# Mutating a nanobody against tubulin-specific chaperone A

The target, tubulin-specific chaperone A from Harpellales (possibly one domain of it): MKKSAYCKASVLHSPQRSENMSSLRALKIKTGSLSRLIKDKTVYLNEAEEVKEKISKLIEAKADEWDIKKQREILEETLGMLPGCDKRIAIARQDLENLVGTSELEQAKSLLENTAL

The starting nanobody: QVQLVESGGGLVQAGGSLRLSCTASGRTDDIYRMAWFRQAPGKEREFLATVLTIVDLTYYMDSVKGRFTISRDKGKNTVYLQMDSLKPEDTAVYYCTAADFDDDDTQYWGQGTQVTVSS

Here is the predicted structure of the unmutated complex.
């Protein structure tokens, strides 16, 4: 069943749609996934900056040491998420790089079989 | 929904350079990929280079790697193909393409621009 998604039998009328859809769909999905991982890292970076600002204001106000310590722990936890984000981004980027050549080659072949325009 | 216009083609001597431009107009917000292809007379259409615009990732075929550079103007919906060390074998019609998130099957194509490299 899984291999039927390649659709050998669909070659008669619109093989380019089936193959284009598979090829471009994989590229679309993986590109979107990488974009989301980058956005996720940005969220942590923004949160870290907000906590840094709060710490700075607490120090200027000579706030209780416990309040400052608590915020530093939150900052450390937030920054601790970044290495995992970077690892996931690197893996997803490599996976996408490996896909791009295959997807574009299949796209060129599909267009030669297509009389679109 | 998206229209692509290539420009910058022309006649150039072997060893020379050209810079092609492709400007997208219309509903461009969801474009994730822009790419360059070429087709010489009597030959199959050939993929050259792509940029995945939302993640700024580029990829080149080995045949043009090191000689051609794809880039984009991040403030505009324009991609470029800088072609250096041109050879007579690079003579072709060059096409810009784009794909967006709206439709898995749809890819937009420009009209093409002729590049002719004389010896």
């Amino acid at each position: 069943m899984k291999k039927s998604a390649y659709c050998k039998a669909s070659v008669l009328h619109s093989p380019q749609r089936s193959e284009n859809m598979s090829s471009l769909r994989a590229l679309k999905i993986k590109t979107g996934s990488l974009s989301r991982l980058i956005k996720d890292k940005t969220v942590y970076l923004n949160e870290a900056e907000e906590v840094k600002e709060k710490i700075s204001k607490l120090i200027e106000a000579k706030a209780d040491e416990w309040d400052i310590k608590k915020q530093r722990e939150i900052l450390e936890e937030t920054l601790g998420m970044l290495p995992g984000c970077d690892k996931r981004i690197a893996i997803a980027r490599q996976d996408l790089e490996n896909l791009v050549g295959t997807s574009e080659l299949e796209q060129a072949k599909s267009l030669l079989e297509n009389t679109a325009l | 929904q998206v229209q692509l216009v290539e420009s910058g083609g022309g006649l150039v001597q072997a060893g020379g350079s050209l810079r092609l431009s492709c400007t997208a107009s219309g509903r461009t917000d969801d474009i994730y990929r822009m790419a360059w292809f070429r087709q010489a007379p009597g030959k199959e259409r050939e993929f050259l280079a792509t940029v995945l615009t939302i993640v700024d990732l580029t990829y080149y075929m080995d045949s043009v790697k090191g000689r051609f550079t794809i880039s984009r103007d991040k403030g505009k919906n324009t991609v470029y193909l800088q072609m250096d060390s041109l050879k007579p074998e690079d003579t072709a019609v060059y096409y810009c393409t784009a794909a967006d998130f709206d439709d898995d099957d749809t890819q937009y194509w420009g009209q093409g621009t002729q590049v002719t490299v004389s010896s």

The site is helical. Target residues Leu24, Leu27, Leu34, Leu96, Val100 and Leu111 offer hydrophobic surface, with the charged Lys28, Glu97 and Glu104 among them. The nanobody meets it with all three CDR loops and part of its framework. Numbering is sequential along each chain, not an antibody scheme.

All structures and outcomes here are computed, not measured. Each mutant is compared with its parent, the best design up to that point.

## R33T and A35V

Are R33T and A35V together harmful or helpful?

Prediction: Very harmful, apparently. In the parent, Arg33 of CDR1 forms a salt bridge with target Glu104, while binder Ala35 has no steady contact. The mutant cannot be placed reliably on the target. Threonine is short and uncharged, so losing the bridge is a plausible cause, though valine may also disturb the nanobody's interior.

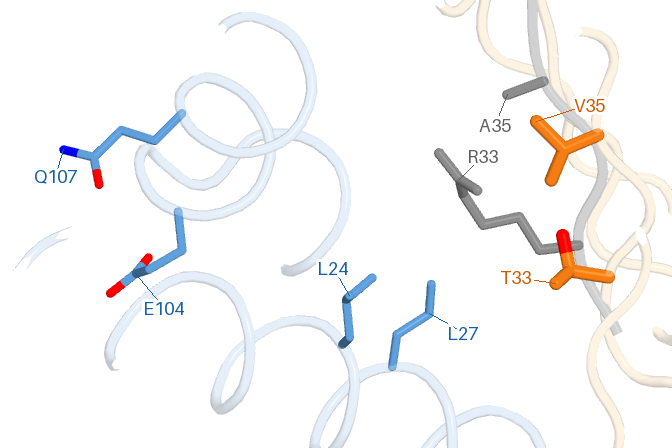
R33T and A35V near target Leu24, Leu27, Glu104 and Gln107, with old side chains gray, new ones orange and target residues blue. Throughout, dashed lines are the polar contacts of just the one model drawn; only those that persist from model to model count as bonds in the text.

## Y32Q and Q107Y

Is it correct to say that the Y32Q/Q107Y mutant outperforms the parent?

Prediction: Incorrect; it underperforms badly. Tyr32 of CDR1 lies against target Leu27, Lys28 and Thr31, and Gln107 of CDR3 touches the target's own Gln107. No dependable complex emerges after the change. Glutamine probably covers that patch less well than a flat ring, but either mutation could be responsible.

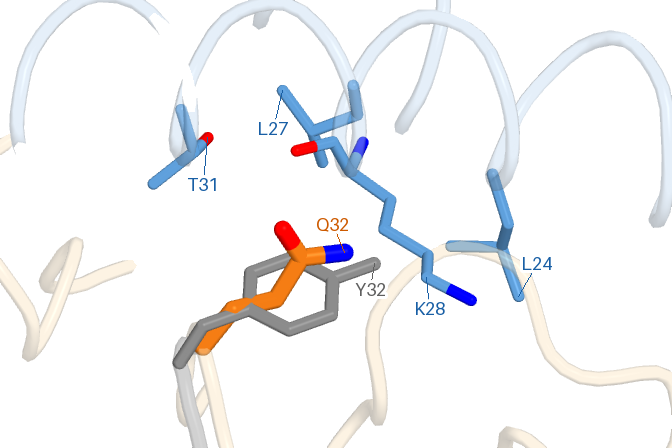
Y32Q laid onto the parent's pose, beside target Leu24, Leu27, Lys28 and Thr31.

## Y32N and I54Y

Do Y32N and I54Y leave the nanobody's affinity intact?

Prediction: No, computed affinity drops sharply, and the binding mode becomes uncertain. Asparagine is small and polar, seemingly a poor substitute for the ring at binder position 32. In CDR2, Ile54 rests on target Thr31 and Ser35, where a tyrosine may be too bulky.

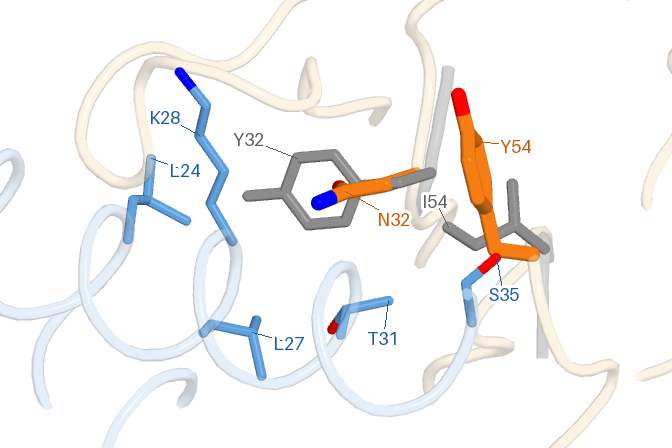
Y32N and I54Y laid onto the parent's pose, with target Leu24, Leu27, Lys28, Thr31 and Ser35.

## R33G and D103P

If R33G and D103P are made, is the result a stronger or weaker binder?

Prediction: Much weaker, with no trustworthy pose. Glycine at binder position 33 leaves no side chain to pair with target Glu104. Asp103 of CDR3 only grazes target Lys28, but proline restricts the backbone and could reshape the loop.

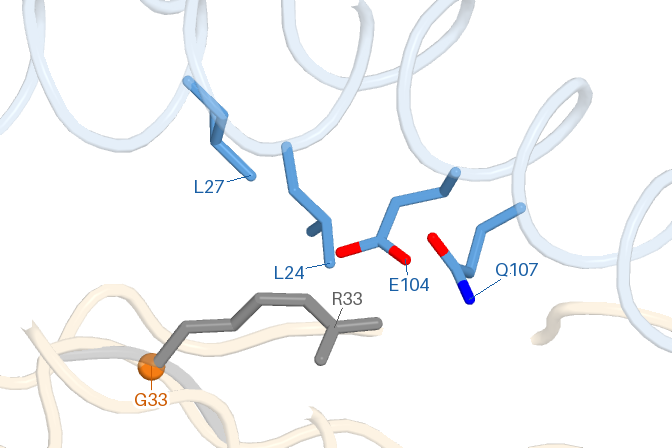
R33G laid onto the parent's pose, near target Leu24, Leu27, Glu104 and Gln107.

## Y32M and D105T

Do Y32M and D105T strengthen or weaken the complex?

Prediction: They weaken it greatly, leaving its geometry unresolved. Methionine is hydrophobic but lacks the broad face that binder Tyr32 presents to the target. Asp105 of CDR3 touches target Met21 and forms a salt bridge with target Arg17, which threonine cannot do. Either loss could matter.

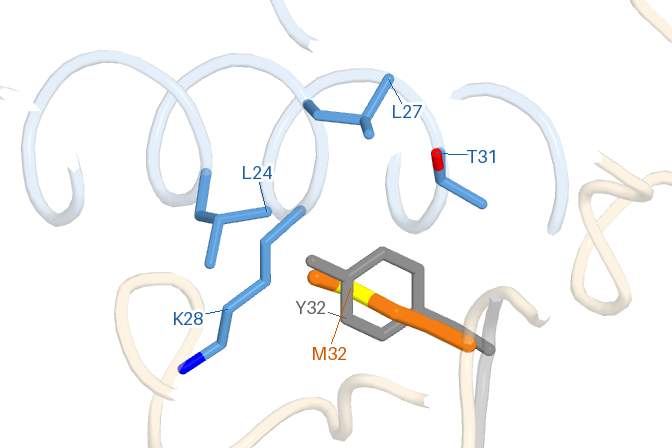
Y32M laid onto the parent's pose, among target Leu24, Leu27, Lys28 and Thr31.

## A35P and Y59E

Is combining A35P with Y59E helpful or harmful?

Prediction: Very harmful, apparently; the mutant finds no convincing fit. Tyr59 of CDR2 covers target Val100 and Gly101, a nonpolar surface likely to suit a ring better than a carboxylate. Binder Ala35 makes no lasting contact, but proline there could disrupt a strand of the fold.

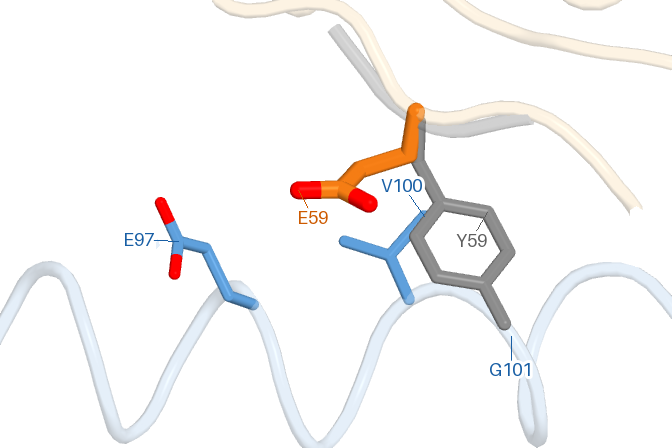
Y59E laid onto the parent's pose, facing target Glu97, Val100 and Gly101.

## Y32R and L57K

Is it correct that Y32R with L57K binds the target better than the parent?

Prediction: Incorrect; it does far worse and has no reliable placement. Arginine at binder position 32 would bring positive charge toward target Lys28. Leu57 of CDR2 sits on target Leu96 and Glu97. Lysine might be expected to pair with that glutamate, but nothing suggests such a gain offsets the loss of hydrophobic packing.

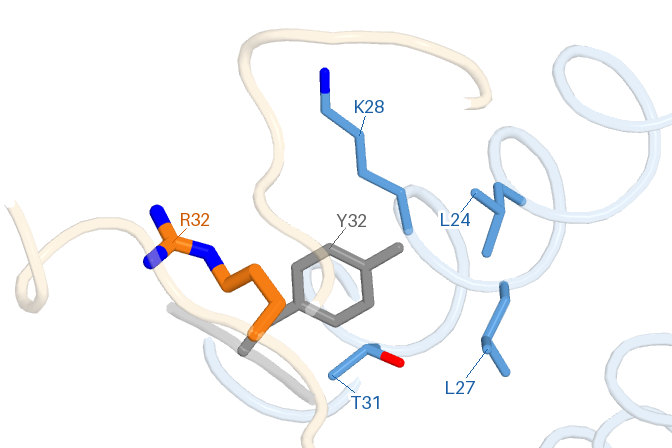
Y32R laid onto the parent's pose, next to target Leu24, Leu27, Lys28 and Thr31.

## Y32D and L57H

Is affinity preserved after Y32D and L57H?

Prediction: No, modelled affinity falls steeply, and the pose is in doubt. Binder Asp32 could in principle attract target Lys28, but it offers little to Leu27. Histidine at binder position 57 puts a polar ring where leucine meets target Leu96. Both changes probably sacrifice nonpolar contact.

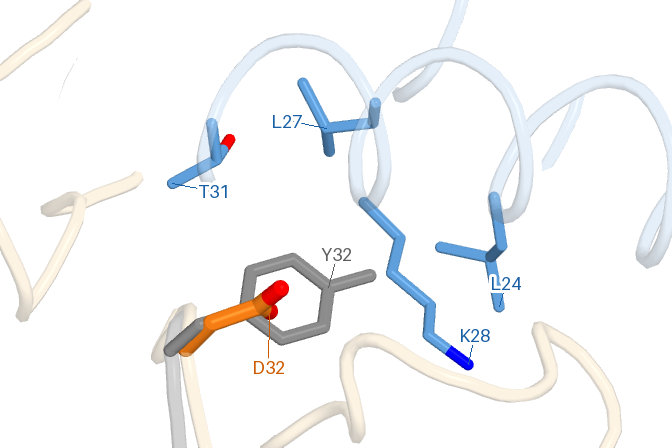
Y32D laid onto the parent's pose, with target Leu24, Leu27, Lys28 and Thr31.

## Y59S and Q107L

With Y59S and Q107L, would you call the nanobody a stronger or weaker binder?

Prediction: Weaker, plainly so, though the drop is smaller than those above. Serine at binder position 59 is probably too small to cover target Val100 and Gly101. Leucine at binder position 107 removes the polar amide beside target Gln107. With the complex again uncertain, their separate effects cannot be read.

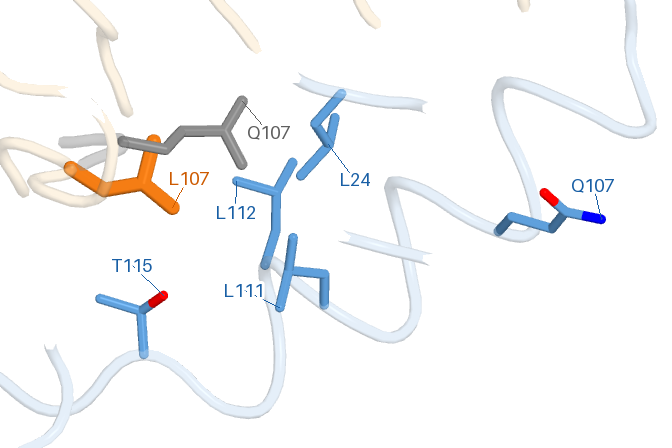
Q107L near target Leu24, Gln107, Leu111, Leu112 and Thr115.

## F101V and Q107D

Does the pair F101V and Q107D strengthen or weaken the complex?

Prediction: It weakens it severely, and no clear binding mode remains. Phe101 of CDR3 lies on target Lys28 and Gly32, and its backbone hydrogen-bonds to Lys28. Short, branched valine may lack the necessary reach. Q107D also adds charge to an already acidic loop.

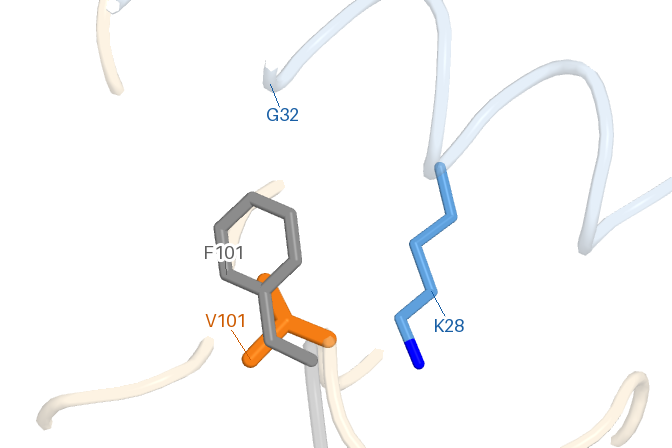
F101V laid onto the parent's pose, beside target Lys28 and Gly32.

## L52F and L57Y

Are L52F and L57Y harmful or helpful as a pair?

Prediction: Very harmful, apparently. Leu52 of CDR2 touches target Leu27 and Leu96, while binder Leu57 meets target Leu96 and Glu97. The mutant has no credible pose. Larger, rigid rings may crowd a surface that the leucines already fit.

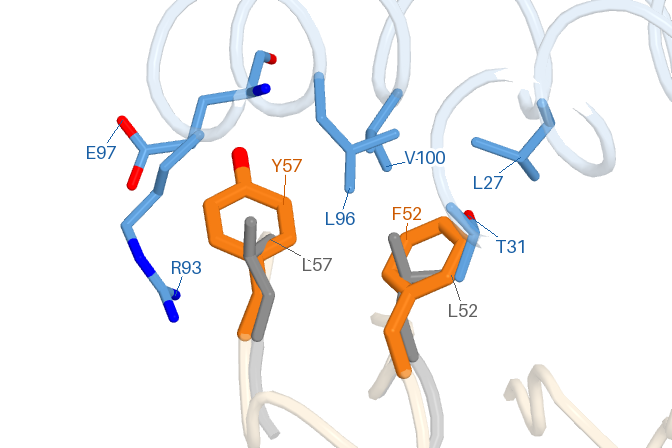
L52F and L57Y laid onto the parent's pose, with target Leu27, Thr31, Arg93, Leu96, Glu97 and Val100.

## Y32W and D100A

Is it correct to say that the Y32W/D100A mutant outperforms the parent?

Prediction: Correct; it is computed to bind better. Binder Trp32 keeps the tyrosine's contacts with target Leu27, Lys28 and Thr31 and also reaches Leu24. In CDR3, Asp100 has no steady contact, whereas its replacement alanine brushes target Lys28. The gain comes despite binder Asp104 losing its salt bridge to that lysine.

A broad aromatic face at position 32 would explain both this result and the earlier ones, but D100A may contribute too. Both mutations are carried forward in the new parent.

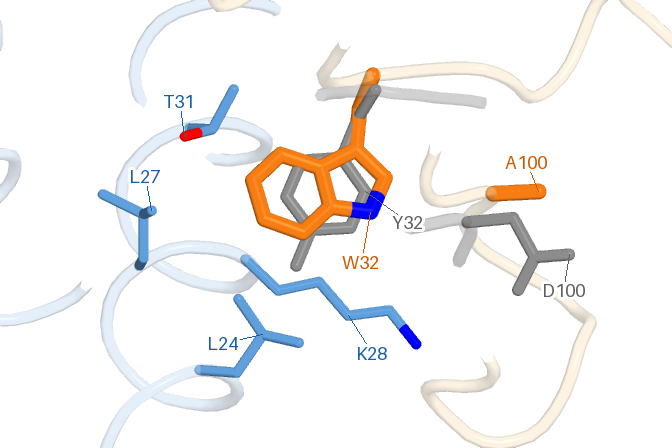
Y32W and D100A with target Leu24, Leu27, Lys28 and Thr31.

## L57I and F101M

Do L57I and F101M leave affinity unchanged?

Prediction: No, expected affinity increases. Binder Ile57 touches target Leu96 and Glu97 just as leucine does. Binder Met101 retains the packing and backbone hydrogen bond with target Lys28 but gives up Gly32. Elsewhere, binder Asp105 regains contact with target Met21, and binder Trp32 leaves target Leu24.

These contacts do not clearly explain the gain. Isoleucine may simply fit more snugly, and flexible methionine may follow the lysine's hydrocarbon chain well. Both mutations join the parent.

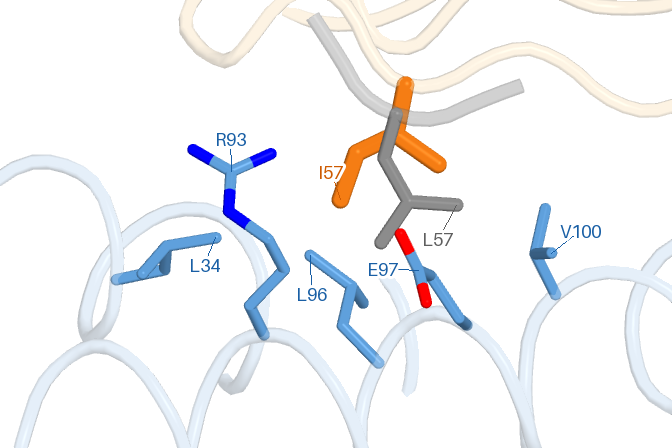
L57I among target Leu34, Arg93, Leu96, Glu97 and Val100.

## I54T and T106M

If I54T and T106M are introduced, is the binder stronger or weaker?

Prediction: Neither; it is comparable to the parent. Binder Thr54 only skims target Thr31 and Ser35, which isoleucine contacts more fully. In CDR3, Thr106 has no steady partner, but methionine there reaches target Ser18. The pose also shifts. A loss and a gain may cancel, or both may be minor. The parent stays unchanged.

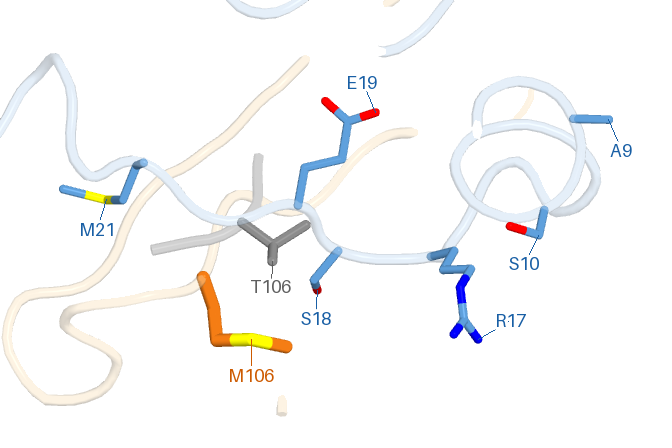
T106M near target Ala9, Ser10, Arg17, Ser18, Glu19 and Met21.

## R33T and L52F

Do R33T and L52F strengthen or weaken the complex?

Prediction: They weaken it greatly, and the nanobody cannot be positioned with confidence. In this parent, binder Arg33 both packs and pairs with target Glu104, and binder Leu52 nestles among target Leu27, Leu96 and Val100. Lost charge pairing and crowding are plausible causes. Each mutation has appeared before in a poorly faring mutant, though never alone.

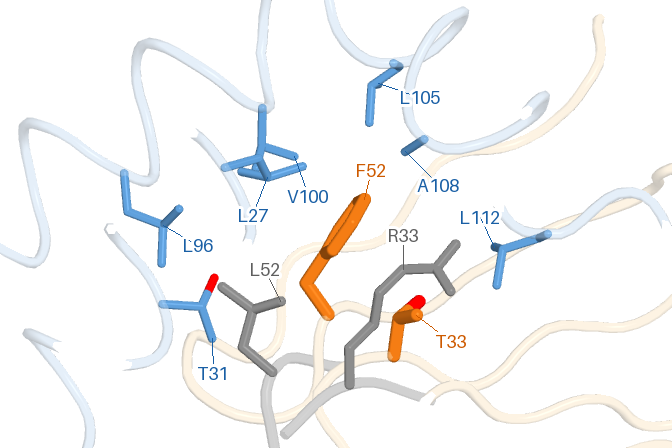
L52F and R33T with target Leu27, Thr31, Leu96, Val100, Leu105, Ala108 and Leu112.

## I57F and Y59V

Is I57F together with Y59V harmful or helpful?

Prediction: Very harmful, apparently, with no well-defined complex. Phenylalanine may be too large for binder Ile57's place on target Leu96 and Glu97. Valine may be too small to replace binder Tyr59 over target Val100 and Gly101. All four side chains have nonpolar surface, so shape seems to matter as well.

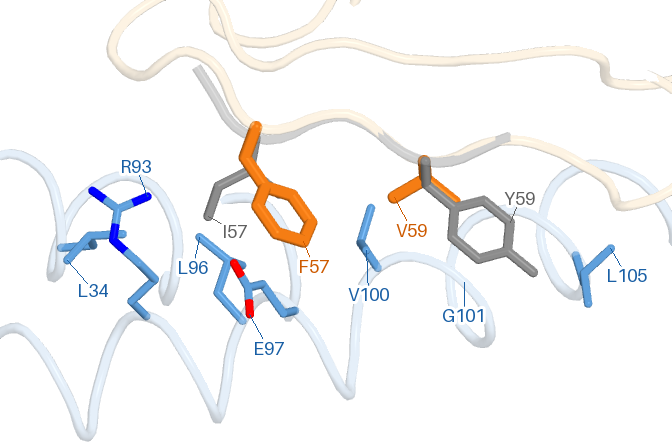
I57F and Y59V laid onto the parent's pose, with target Leu34, Arg93, Leu96, Glu97, Val100, Gly101 and Leu105.

## The resulting design and what the target wants

The best design carries Y32W, L57I, D100A and F101M: QVQLVESGGGLVQAGGSLRLSCTASGRTDDIWRMAWFRQAPGKEREFLATVLTIVDITYYMDSVKGRFTISRDKGKNTVYLQMDSLKPEDTAVYYCTAAAMDDDDTQYWGQGTQVTVSS

It is predicted to bind far better than the starting nanobody, although the modelled interface is only moderately certain.

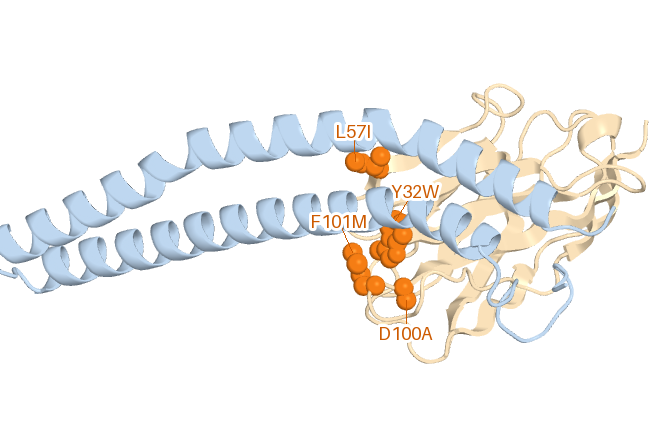
The final complex, with the target pale blue, the binder pale orange and side chains that differ from the start as orange spheres.

Every mutant changes two residues, so preferences at single positions are inferences. In CDR1, the predictions favor a large aromatic at position 32 over target Leu27, Lys28 and Thr31, and Arg33 paired with target Glu104. Binder Thr50 and Phe47 also engage that glutamate.

In CDR2, they favor aliphatic side chains around target Leu96, namely Leu52 and Ile57, and a tyrosine at position 59 over target Val100 and Gly101. Position 54 appears to tolerate threonine as well as isoleucine. In CDR3, they favor a long nonpolar residue at position 101 along target Lys28, with alanine at 100. The starting CDR3 salt bridges are absent from the final model and seem dispensable. Framework residues Phe37, Glu44, Met61 and Trp109 cover target Leu105, Ala108, Leu111 and Leu112, but remain untested.

The predictions argue against nonaromatic residues at binder position 32, losing Arg33, rings at 52, 54 or 57, charge at 57, and smaller side chains at 59.